User: I want to understand which surface of the DUF5666 domain-containing protein from Pseudomonadota this nanobody covers, and which mutations improve the fit. Here are the two chains.
Target sequence: MKQFKTLLTQLLVITSLMLPWATTAALETFEKAGHITSIGYDTFTMRDQKYRISPSAQLKSNDASRNKFSDFKKGDEIYFKGKILNGVFYVDIIFYEKPDLS
Starting nanobody: QVQLVESGGGLVQAGGSLRLSCAASESTSSIFAMGWFRQAPGPEREFVATINVELSFRYYRNSVKGRFTISRDNAKNTVYLQMNNMKPEDTAVYYCAAGNNFRLRNLGSVTYWGQGTQVTVSS

Predicted starting complex, target first:
């Protein structure tokens, strides 16, 4: 009698804790600026964080030498935003502007 | 091609507030930021505040930081400048600006100008 009531109480507590946890969470997003520290095929790093370029990502550039993602180089300053899914930082938009050389 | 239409200028007492609006006729890929420059008699136009059109990065002239707030409504292609605790030195013609630099601070980076709206702060 007591063991069955205790088991039922434990099941109710477990399911109650799981139900609020199973509800929708807000999508986590990010915005960053800085210099590329390394660059891969569809990834780059900045300050020890790896970023993956989403297939639908937009590039906005005022410099013809940087008008597609394959043009980027280590040391380029970029401004970008995206979302975090399962611990992966996906980039949805990148801005590049020509450096001030004067 | 892109037209910037300003509104909200006028006369205000020192310590008062005004809100400027600037509507762009369209959004284009060449516009990275929008904002405000101003010109008092004599010197050339000076940077006031700009905001990126997609990201939440905002930039302010040091003398207005904490008093002025720039914001945007992307559905309307519109930026707003809320000017609080205004001072006589804020008296100028305020120009909406749009350009292809993320940090839109220099006159040479401005691609489109509005017509200007007079803001006068009485002491």
């Amino acid at each position: 009698m007591k063991q069955f009531k205790t088991l039922l109480t434990q099941l109710l507590v477990i399911t109650s804790l799981m139900l609020p946890w199973a509800t929708t969470a807000a999508l986590e997003t990010f915005e960053k600026a800085g210099h590329i520290t390394s660059i891969g095929y569809d990834t780059f790093t900045m300050r020890d964080q790896k970023y993956r370029i989403s297939p639908s990502a937009q590039l906005k550039s005022n410099d013809a030498s940087r008008n597609k993602f394959s043009d980027f180089k280590k040391g380029d300053e970029i401004y970008f935003k995206g979302k975090i899914l399962n611990g992966v930082f996906y980039v949805d938009i990148i801005f590049y502007e020509k450096p001030d050389l004067s | 091609q892109v037209q910037l239409v300003e509104s909200g200028g006028g006369l205000v007492q020192a310590g008062g507030s005004l809100r400027l609006s600037c509507a762009a006729s369209e959004s284009t890929s060449s516009i990275f930021a929008m904002g405000w420059f101003r010109q008092a008699p004599g010197p050339e136009r000076e940077f006031v505040a700009t905001i990126n059109v997609e990201l939440s990065f905002r930039y302010y002239r040091n003398s207005v930081k904490g008093r002025f707030t720039i914001s945007r409504d992307n559905a309307k292609n519109t930026v707003y400048l809320q000017m609080n605790n205004m001072k006589p030195e804020d008296t100028a013609v305020y120009y909406c600006a749009a350009g292809n630099n993320f940090r839109l601070r220099n006159l040479g980076s401005v691609t489109y100008w509005g017509q200007g709206t007079q803001v006068t702060v009485s002491s």

Model: The nanobody covers a patch built from several target strands and the loop after the last of them. Greasy and aromatic residues (Tyr79, Phe80, Ile93, Phe95) lie among charged ones (Glu31, Lys32, Lys60, Glu77, Lys81), and the loop adds Glu97, Lys98 and Asp100. All three binder loops take part. From CDR1, Phe32 reaches Lys60, Ser61, Asn62 and Phe95. From CDR2, Glu54 pairs with Lys60, Leu55 sits among Tyr79, Phe80 and Phe95, and Ser56 and Phe57 meet Glu31, Lys32 and Ala33. From CDR3, Asn100 to Arg103 run along Asn62, Glu97, Phe95, Tyr79 and Glu77. Numbers simply count along each chain, not by an antibody scheme. Both structures and outcomes here are computed, not measured, so read every binding effect as a prediction.

User: Start with CDR2. Ser56 hydrogen-bonds to the target's Glu31 through both its backbone and its side chain. True or false: relative to the parent, S56R would favor binding.

Model: False; it is predicted to disfavor binding, by a large margin. The parent stays as it is. An arginine facing Glu31 looks attractive on charge alone, but the model finds no reliable placement for this variant, so no new contact can be described. One possible reason is size: arginine is far bulkier than the serine it replaces.

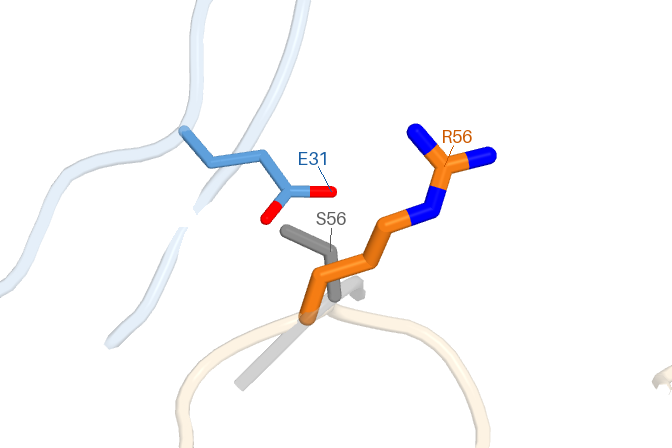
S56R, with the old serine in gray, the new arginine in orange and the target's Glu31 in blue. Here and below, any dashes link polar atoms that lie close in one sampled model; a bond that most other predictions lack is treated as absent in the text.

User: Now CDR3. Phe102 lies against the target's Tyr79 and Phe95, and its backbone hydrogen-bonds to Glu97. Does the F102V variant gain or lose affinity compared with the parent?

Model: Neither; predicted affinity is about the same, so the parent is kept. Val102 still touches Tyr79 and Phe95, and the backbone bond to Glu97 remains. Valine is smaller and not aromatic, but it is still hydrophobic, which is probably enough to hold this spot.

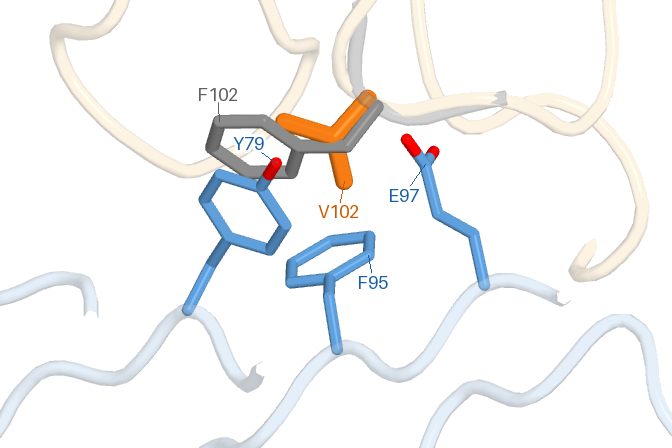
F102V beside the target's Tyr79, Phe95 and Glu97.

User: At the same position, does F102N strengthen or weaken the complex?

Model: It weakens it, according to the prediction, and the parent stands. Asn102 keeps the backbone bond to Glu97 and some contact with Tyr79, but loses Phe95. Nearby, the binder's Leu55 also loses its contact with Phe80. The likely reason is polarity: asparagine's side chain is a poor match for an aromatic surface that phenylalanine and valine both suit.

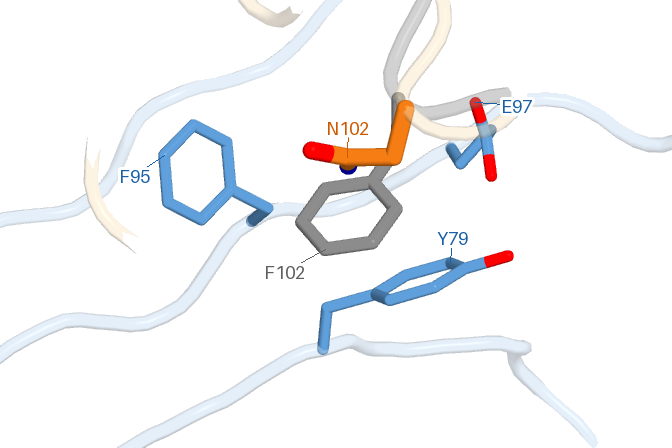
F102N beside the target's Tyr79, Phe95 and Glu97.

User: Over to CDR1, where Phe32 rests on Lys60, Ser61, Asn62 and Phe95 of the target. True or false: F32I would favor binding relative to the parent.

Model: False; the mutation is predicted to disfavor binding strongly, and it is not carried forward. The model no longer settles on a dependable arrangement of the two proteins. Isoleucine is hydrophobic, so greasiness alone does not seem to be what counts here. The loss of the aromatic ring is a plausible cause.

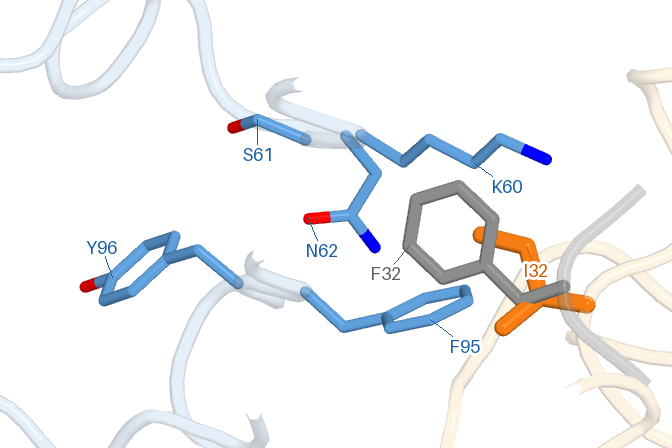
F32I near the target's Lys60, Ser61, Asn62, Phe95 and Tyr96.

User: Back to Ser56 and its hydrogen bonds to Glu31. Does the S56V variant gain or lose affinity?

Model: It loses affinity in the prediction, again by a wide margin, so serine stays. This variant also lacks a trustworthy pose. Valine cannot make the side-chain hydrogen bond that serine gives Glu31, and like arginine it is bulkier than serine. Either could contribute, and the two variants together suggest that this position tolerates little change.

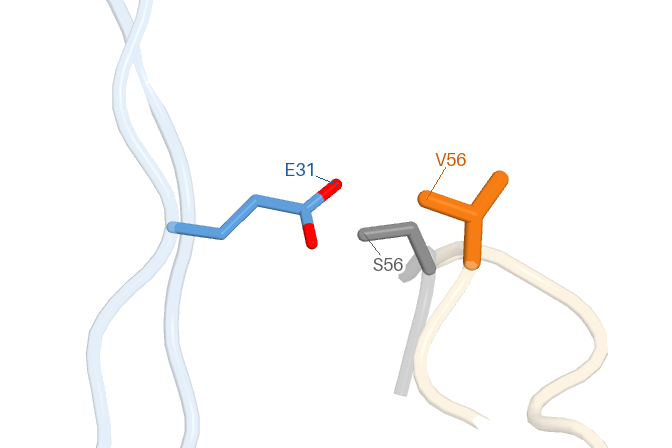
S56V laid onto the earlier design's pose, near the target's Glu31.

User: Next door, Phe57 sits against the target's Lys32 and Ala33. Does F57V strengthen or weaken the complex?

Model: It is predicted to weaken it severely, and the parent is unchanged. No well-defined complex emerges, so the new side chain's contacts are unknown. Valine is hydrophobic but much smaller than phenylalanine and has no ring, so it probably covers less of this edge of the target.

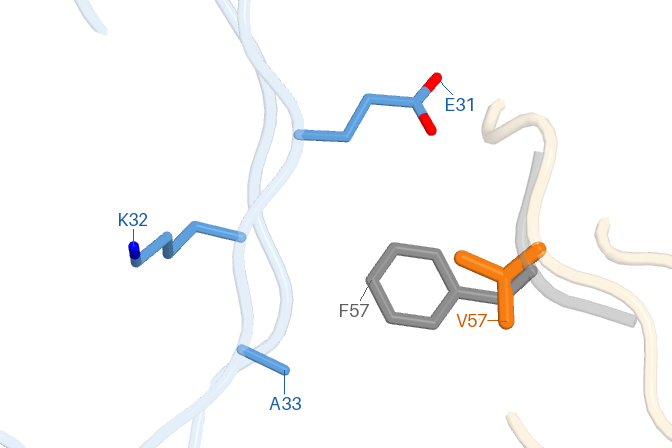
F57V near the target's Glu31, Lys32 and Ala33.

User: In CDR3, Asn101 makes a hydrogen bond to the target's Glu97. True or false: N101Y would favor binding relative to the parent.

Model: True; it is predicted to favor binding, and N101Y joins the parent. The bond to Glu97 goes, but Tyr101 now lies across Glu97, Lys98 and Asp100. Two other CDR3 residues also reach Asp100: Asn106 by contact and Ser109 by a hydrogen bond. A larger side chain that covers more of the loop is the likely advantage over one small polar contact.

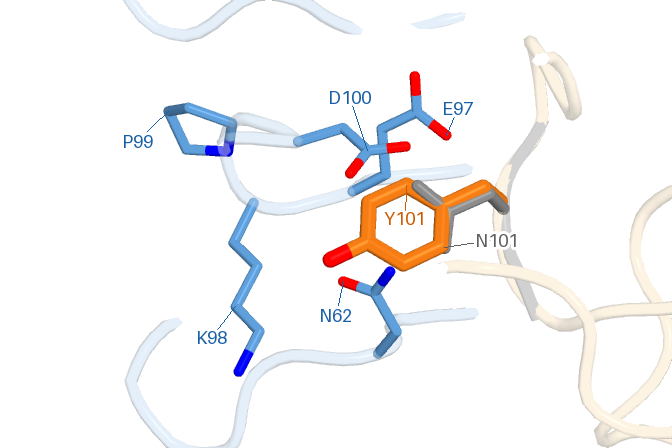
N101Y near the target's Asn62, Glu97, Lys98, Pro99 and Asp100.

User: With Tyr101 in the parent, return to Phe102, next to Tyr79 and Phe95. Does the F102K variant gain or lose affinity?

Model: It is expected to lose a great deal of affinity, so Phe102 remains. The model gives no dependable pose. Lysine would bring a positive charge to a place where the parent meets two aromatic rings, and that mismatch probably matters.

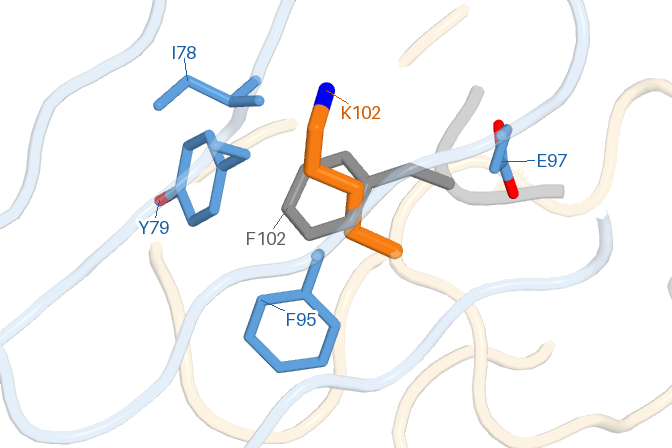
F102K near the target's Ile78, Tyr79, Phe95 and Glu97.

User: Arginine is also positive, but its side chain is larger. Does F102R strengthen or weaken the complex?

Model: It weakens it, with a predicted loss that is again large, and the parent does not change. As with lysine, the two proteins have no convincing arrangement. Glu97 and Glu77 are nearby, yet that negative charge does not rescue the variant. A charged side chain in a mostly hydrophobic spot remains the simplest explanation.

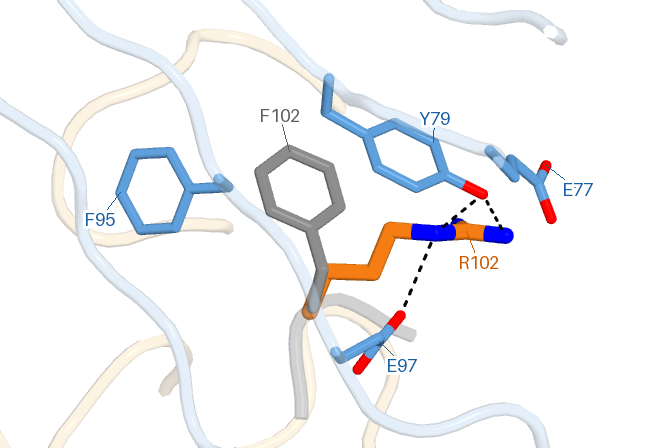
F102R near the target's Glu77, Tyr79, Phe95 and Glu97.

User: Phe32 again, on Lys60, Ser61, Asn62 and Phe95. True or false: F32Y, which keeps the ring and adds a hydroxyl, would favor binding.

Model: False; it is predicted to disfavor binding, though less drastically than F32I. Phe32 stays. Tyr32 gains a hydrogen bond to the backbone of the target's Ser61 and keeps Lys60, Ser61 and Phe95, but its contact with Asn62 is gone. Farther away, Tyr101, Asn106 and Ser109 all lose their contacts with Asp100. The new hydrogen bond does not appear to repay those losses, though the contacts do not show how a change in CDR1 disturbs CDR3.

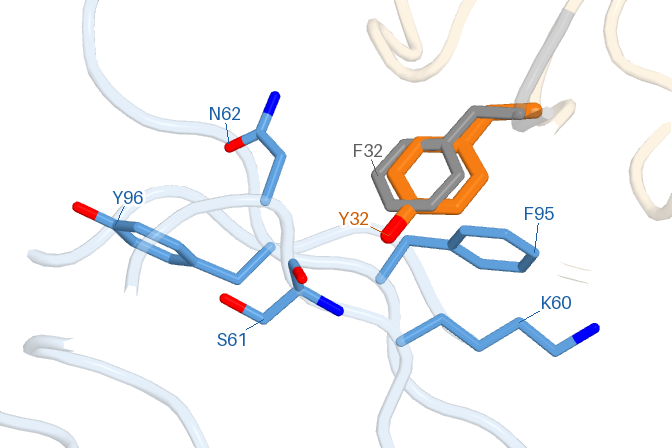
F32Y near the target's Lys60, Ser61, Asn62, Phe95 and Tyr96.

User: F102V can be tried again, now beside Tyr101. Does this variant gain or lose affinity compared with the current parent?

Model: It gains affinity, according to the prediction, and F102V is carried forward with N101Y. Val102 keeps Tyr79, Phe95 and the backbone bond to Glu97, and now also touches Glu97 with its side chain. The binder's Asn52 gains contact with Phe95, while Phe57 loses Glu31. The same mutation made little difference beside Asn101, so its value seems to depend on its neighbor. The contacts do not settle why.

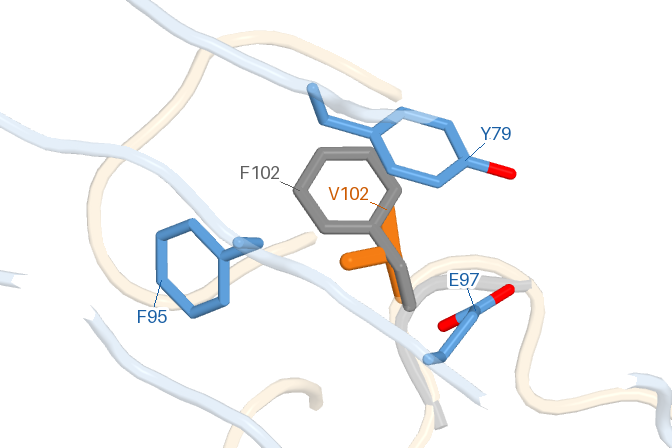
F102V, made beside Tyr101, with the target's Tyr79, Phe95 and Glu97.

User: Tyr101 covers Glu97, Lys98 and Asp100 in this parent. Does Y101S strengthen or weaken the complex?

Model: It is predicted to weaken it, so tyrosine stays. Ser101 makes a hydrogen bond to Glu97, much as the original asparagine did, but gives up the broad contact with Lys98 and Asp100. Ser109 also loses its hydrogen bonds to Asp100 and Ser102. This fits the idea that the bulk of tyrosine is worth more here than one small polar contact.

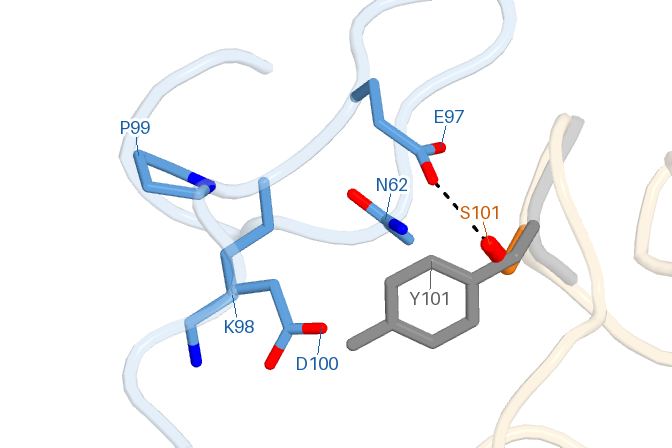
Y101S near the target's Asn62, Glu97, Lys98, Pro99 and Asp100.

User: Asn106, also in CDR3, hydrogen-bonds to the target's Asp100. True or false: N106R would favor binding.

Model: False; predicted binding is essentially unaffected, and the parent keeps asparagine. Arg106 still touches Asp100, though without the hydrogen bond, and its side chain makes a new one to the backbone of Ser102. One polar contact is exchanged for another, which may be why little changes. Arginine could in principle pair with the negative Asp100, but no salt bridge appears in the model.

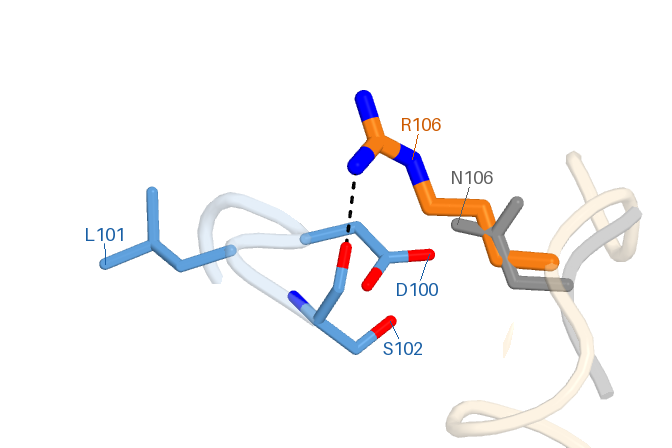
N106R near the target's Asp100, Leu101 and Ser102.

User: Arg103 lies on Tyr79 and hydrogen-bonds to it. In the starting design it also forms a salt bridge with Glu77. Does the R103N variant gain or lose affinity?

Model: It loses affinity, and the predicted drop is large, so Arg103 is retained. No clear pose survives. Asparagine is polar but shorter and uncharged, so it cannot form a salt bridge with Glu77 and has less to lay over Tyr79.

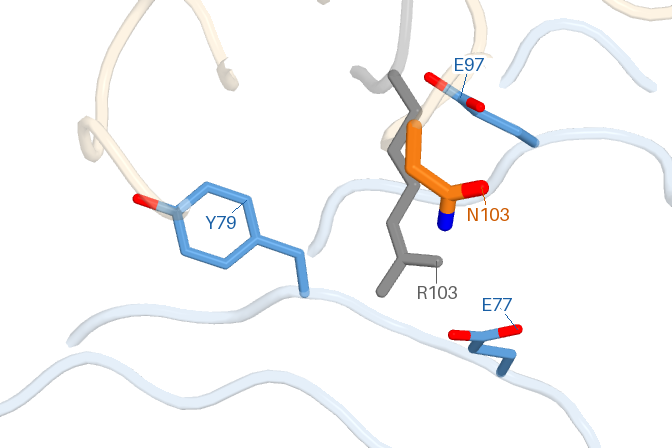
R103N near the target's Glu77, Tyr79 and Glu97.

User: One more aromatic for position 32, where Phe32 meets Lys60, Ser61, Asn62 and Phe95. Does F32W strengthen or weaken the complex?

Model: It strengthens it, in the model's estimate, and F32W joins the parent. Trp32 keeps all four of those contacts and adds Tyr96. Elsewhere the changes are mixed: Phe57 regains Glu31 but loses Lys32, Asn106 reaches Ser102, and Arg103 gains a backbone hydrogen bond to Glu97, while Asn52 loses Phe95 and Glu54 loses Ile93. The larger aromatic surface is the likeliest benefit.

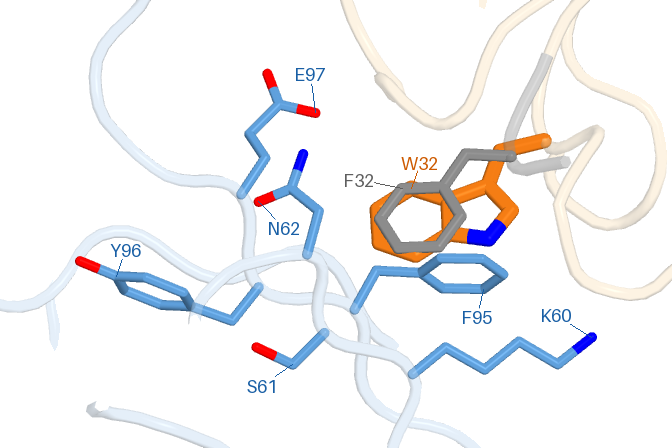
F32W near the target's Lys60, Ser61, Asn62, Phe95, Tyr96 and Glu97.

User: In this parent, Arg103 has its salt bridge with Glu77, its contacts with Tyr79 and a backbone bond to Glu97. True or false: R103V would favor binding.

Model: False; it is predicted to disfavor binding strongly, and the parent keeps arginine. Val103 holds no lasting contact with the target. The binder's Glu54 switches its salt bridge from Lys60 to Lys81 and touches Ile93, while Phe57 loses Glu31 and Ala33. Valine has neither the charge to pair with Glu77 nor a polar group to bond with Tyr79, which plausibly explains the loss.

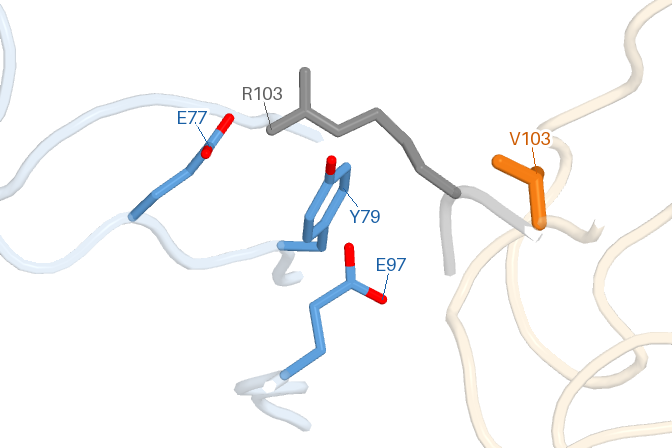
R103V near the target's Glu77, Tyr79 and Glu97.

User: Which design is the best overall, then?

Model: The one carrying F32W, N101Y and F102V, which is predicted to bind far better than the starting nanobody.
Best design: QVQLVESGGGLVQAGGSLRLSCAASESTSSIWAMGWFRQAPGPEREFVATINVELSFRYYRNSVKGRFTISRDNAKNTVYLQMNNMKPEDTAVYYCAAGNYVRLRNLGSVTYWGQGTQVTVSS

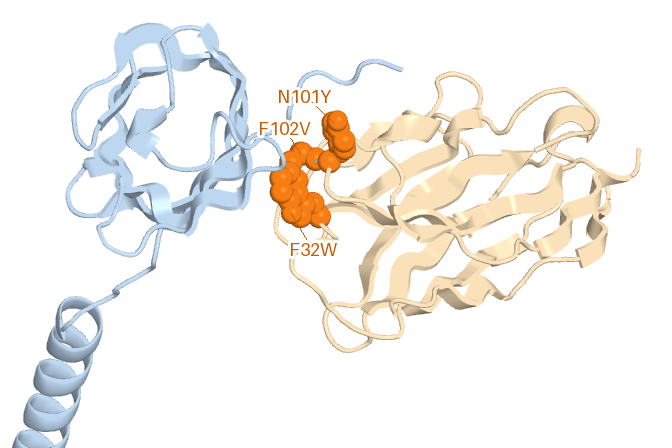
The whole final complex, with the target in pale blue, the nanobody in pale orange and the side chains that differ from the start as orange spheres.

User: So what does this target want from a binder?

Model: The predictions favor a large, purely hydrophobic aromatic at position 32, against Lys60, Ser61, Asn62, Phe95 and Tyr96: tryptophan does better than phenylalanine, tyrosine worse, and isoleucine far worse. Position 101 favors a broad side chain such as tyrosine over Glu97, Lys98 and Asp100, rather than small asparagine or serine. Position 102 needs a hydrophobic side chain against Tyr79 and Phe95. Valine or phenylalanine serves, with valine ahead once Tyr101 is present, while asparagine costs affinity and lysine or arginine costs much more.

Position 103 favors arginine, which can pair with Glu77 and cover Tyr79; neither asparagine nor valine replaces it. At position 56, small serine beside Glu31 is best left alone, since both arginine and valine fail badly in the model. Phenylalanine at 57 also looks important, though only valine was tried there. Position 106 is more forgiving, with asparagine and arginine about equal near Asp100 and Ser102. Glu54 and Leu55 hold central contacts with Lys60 and with Tyr79 and Phe95, but neither was mutated, so their importance is only inferred.

The main things to avoid are charge or polarity against the Tyr79 and Phe95 surface, lost aromatic bulk at position 32, and the assumption that one new hydrogen bond will make up for lost coverage.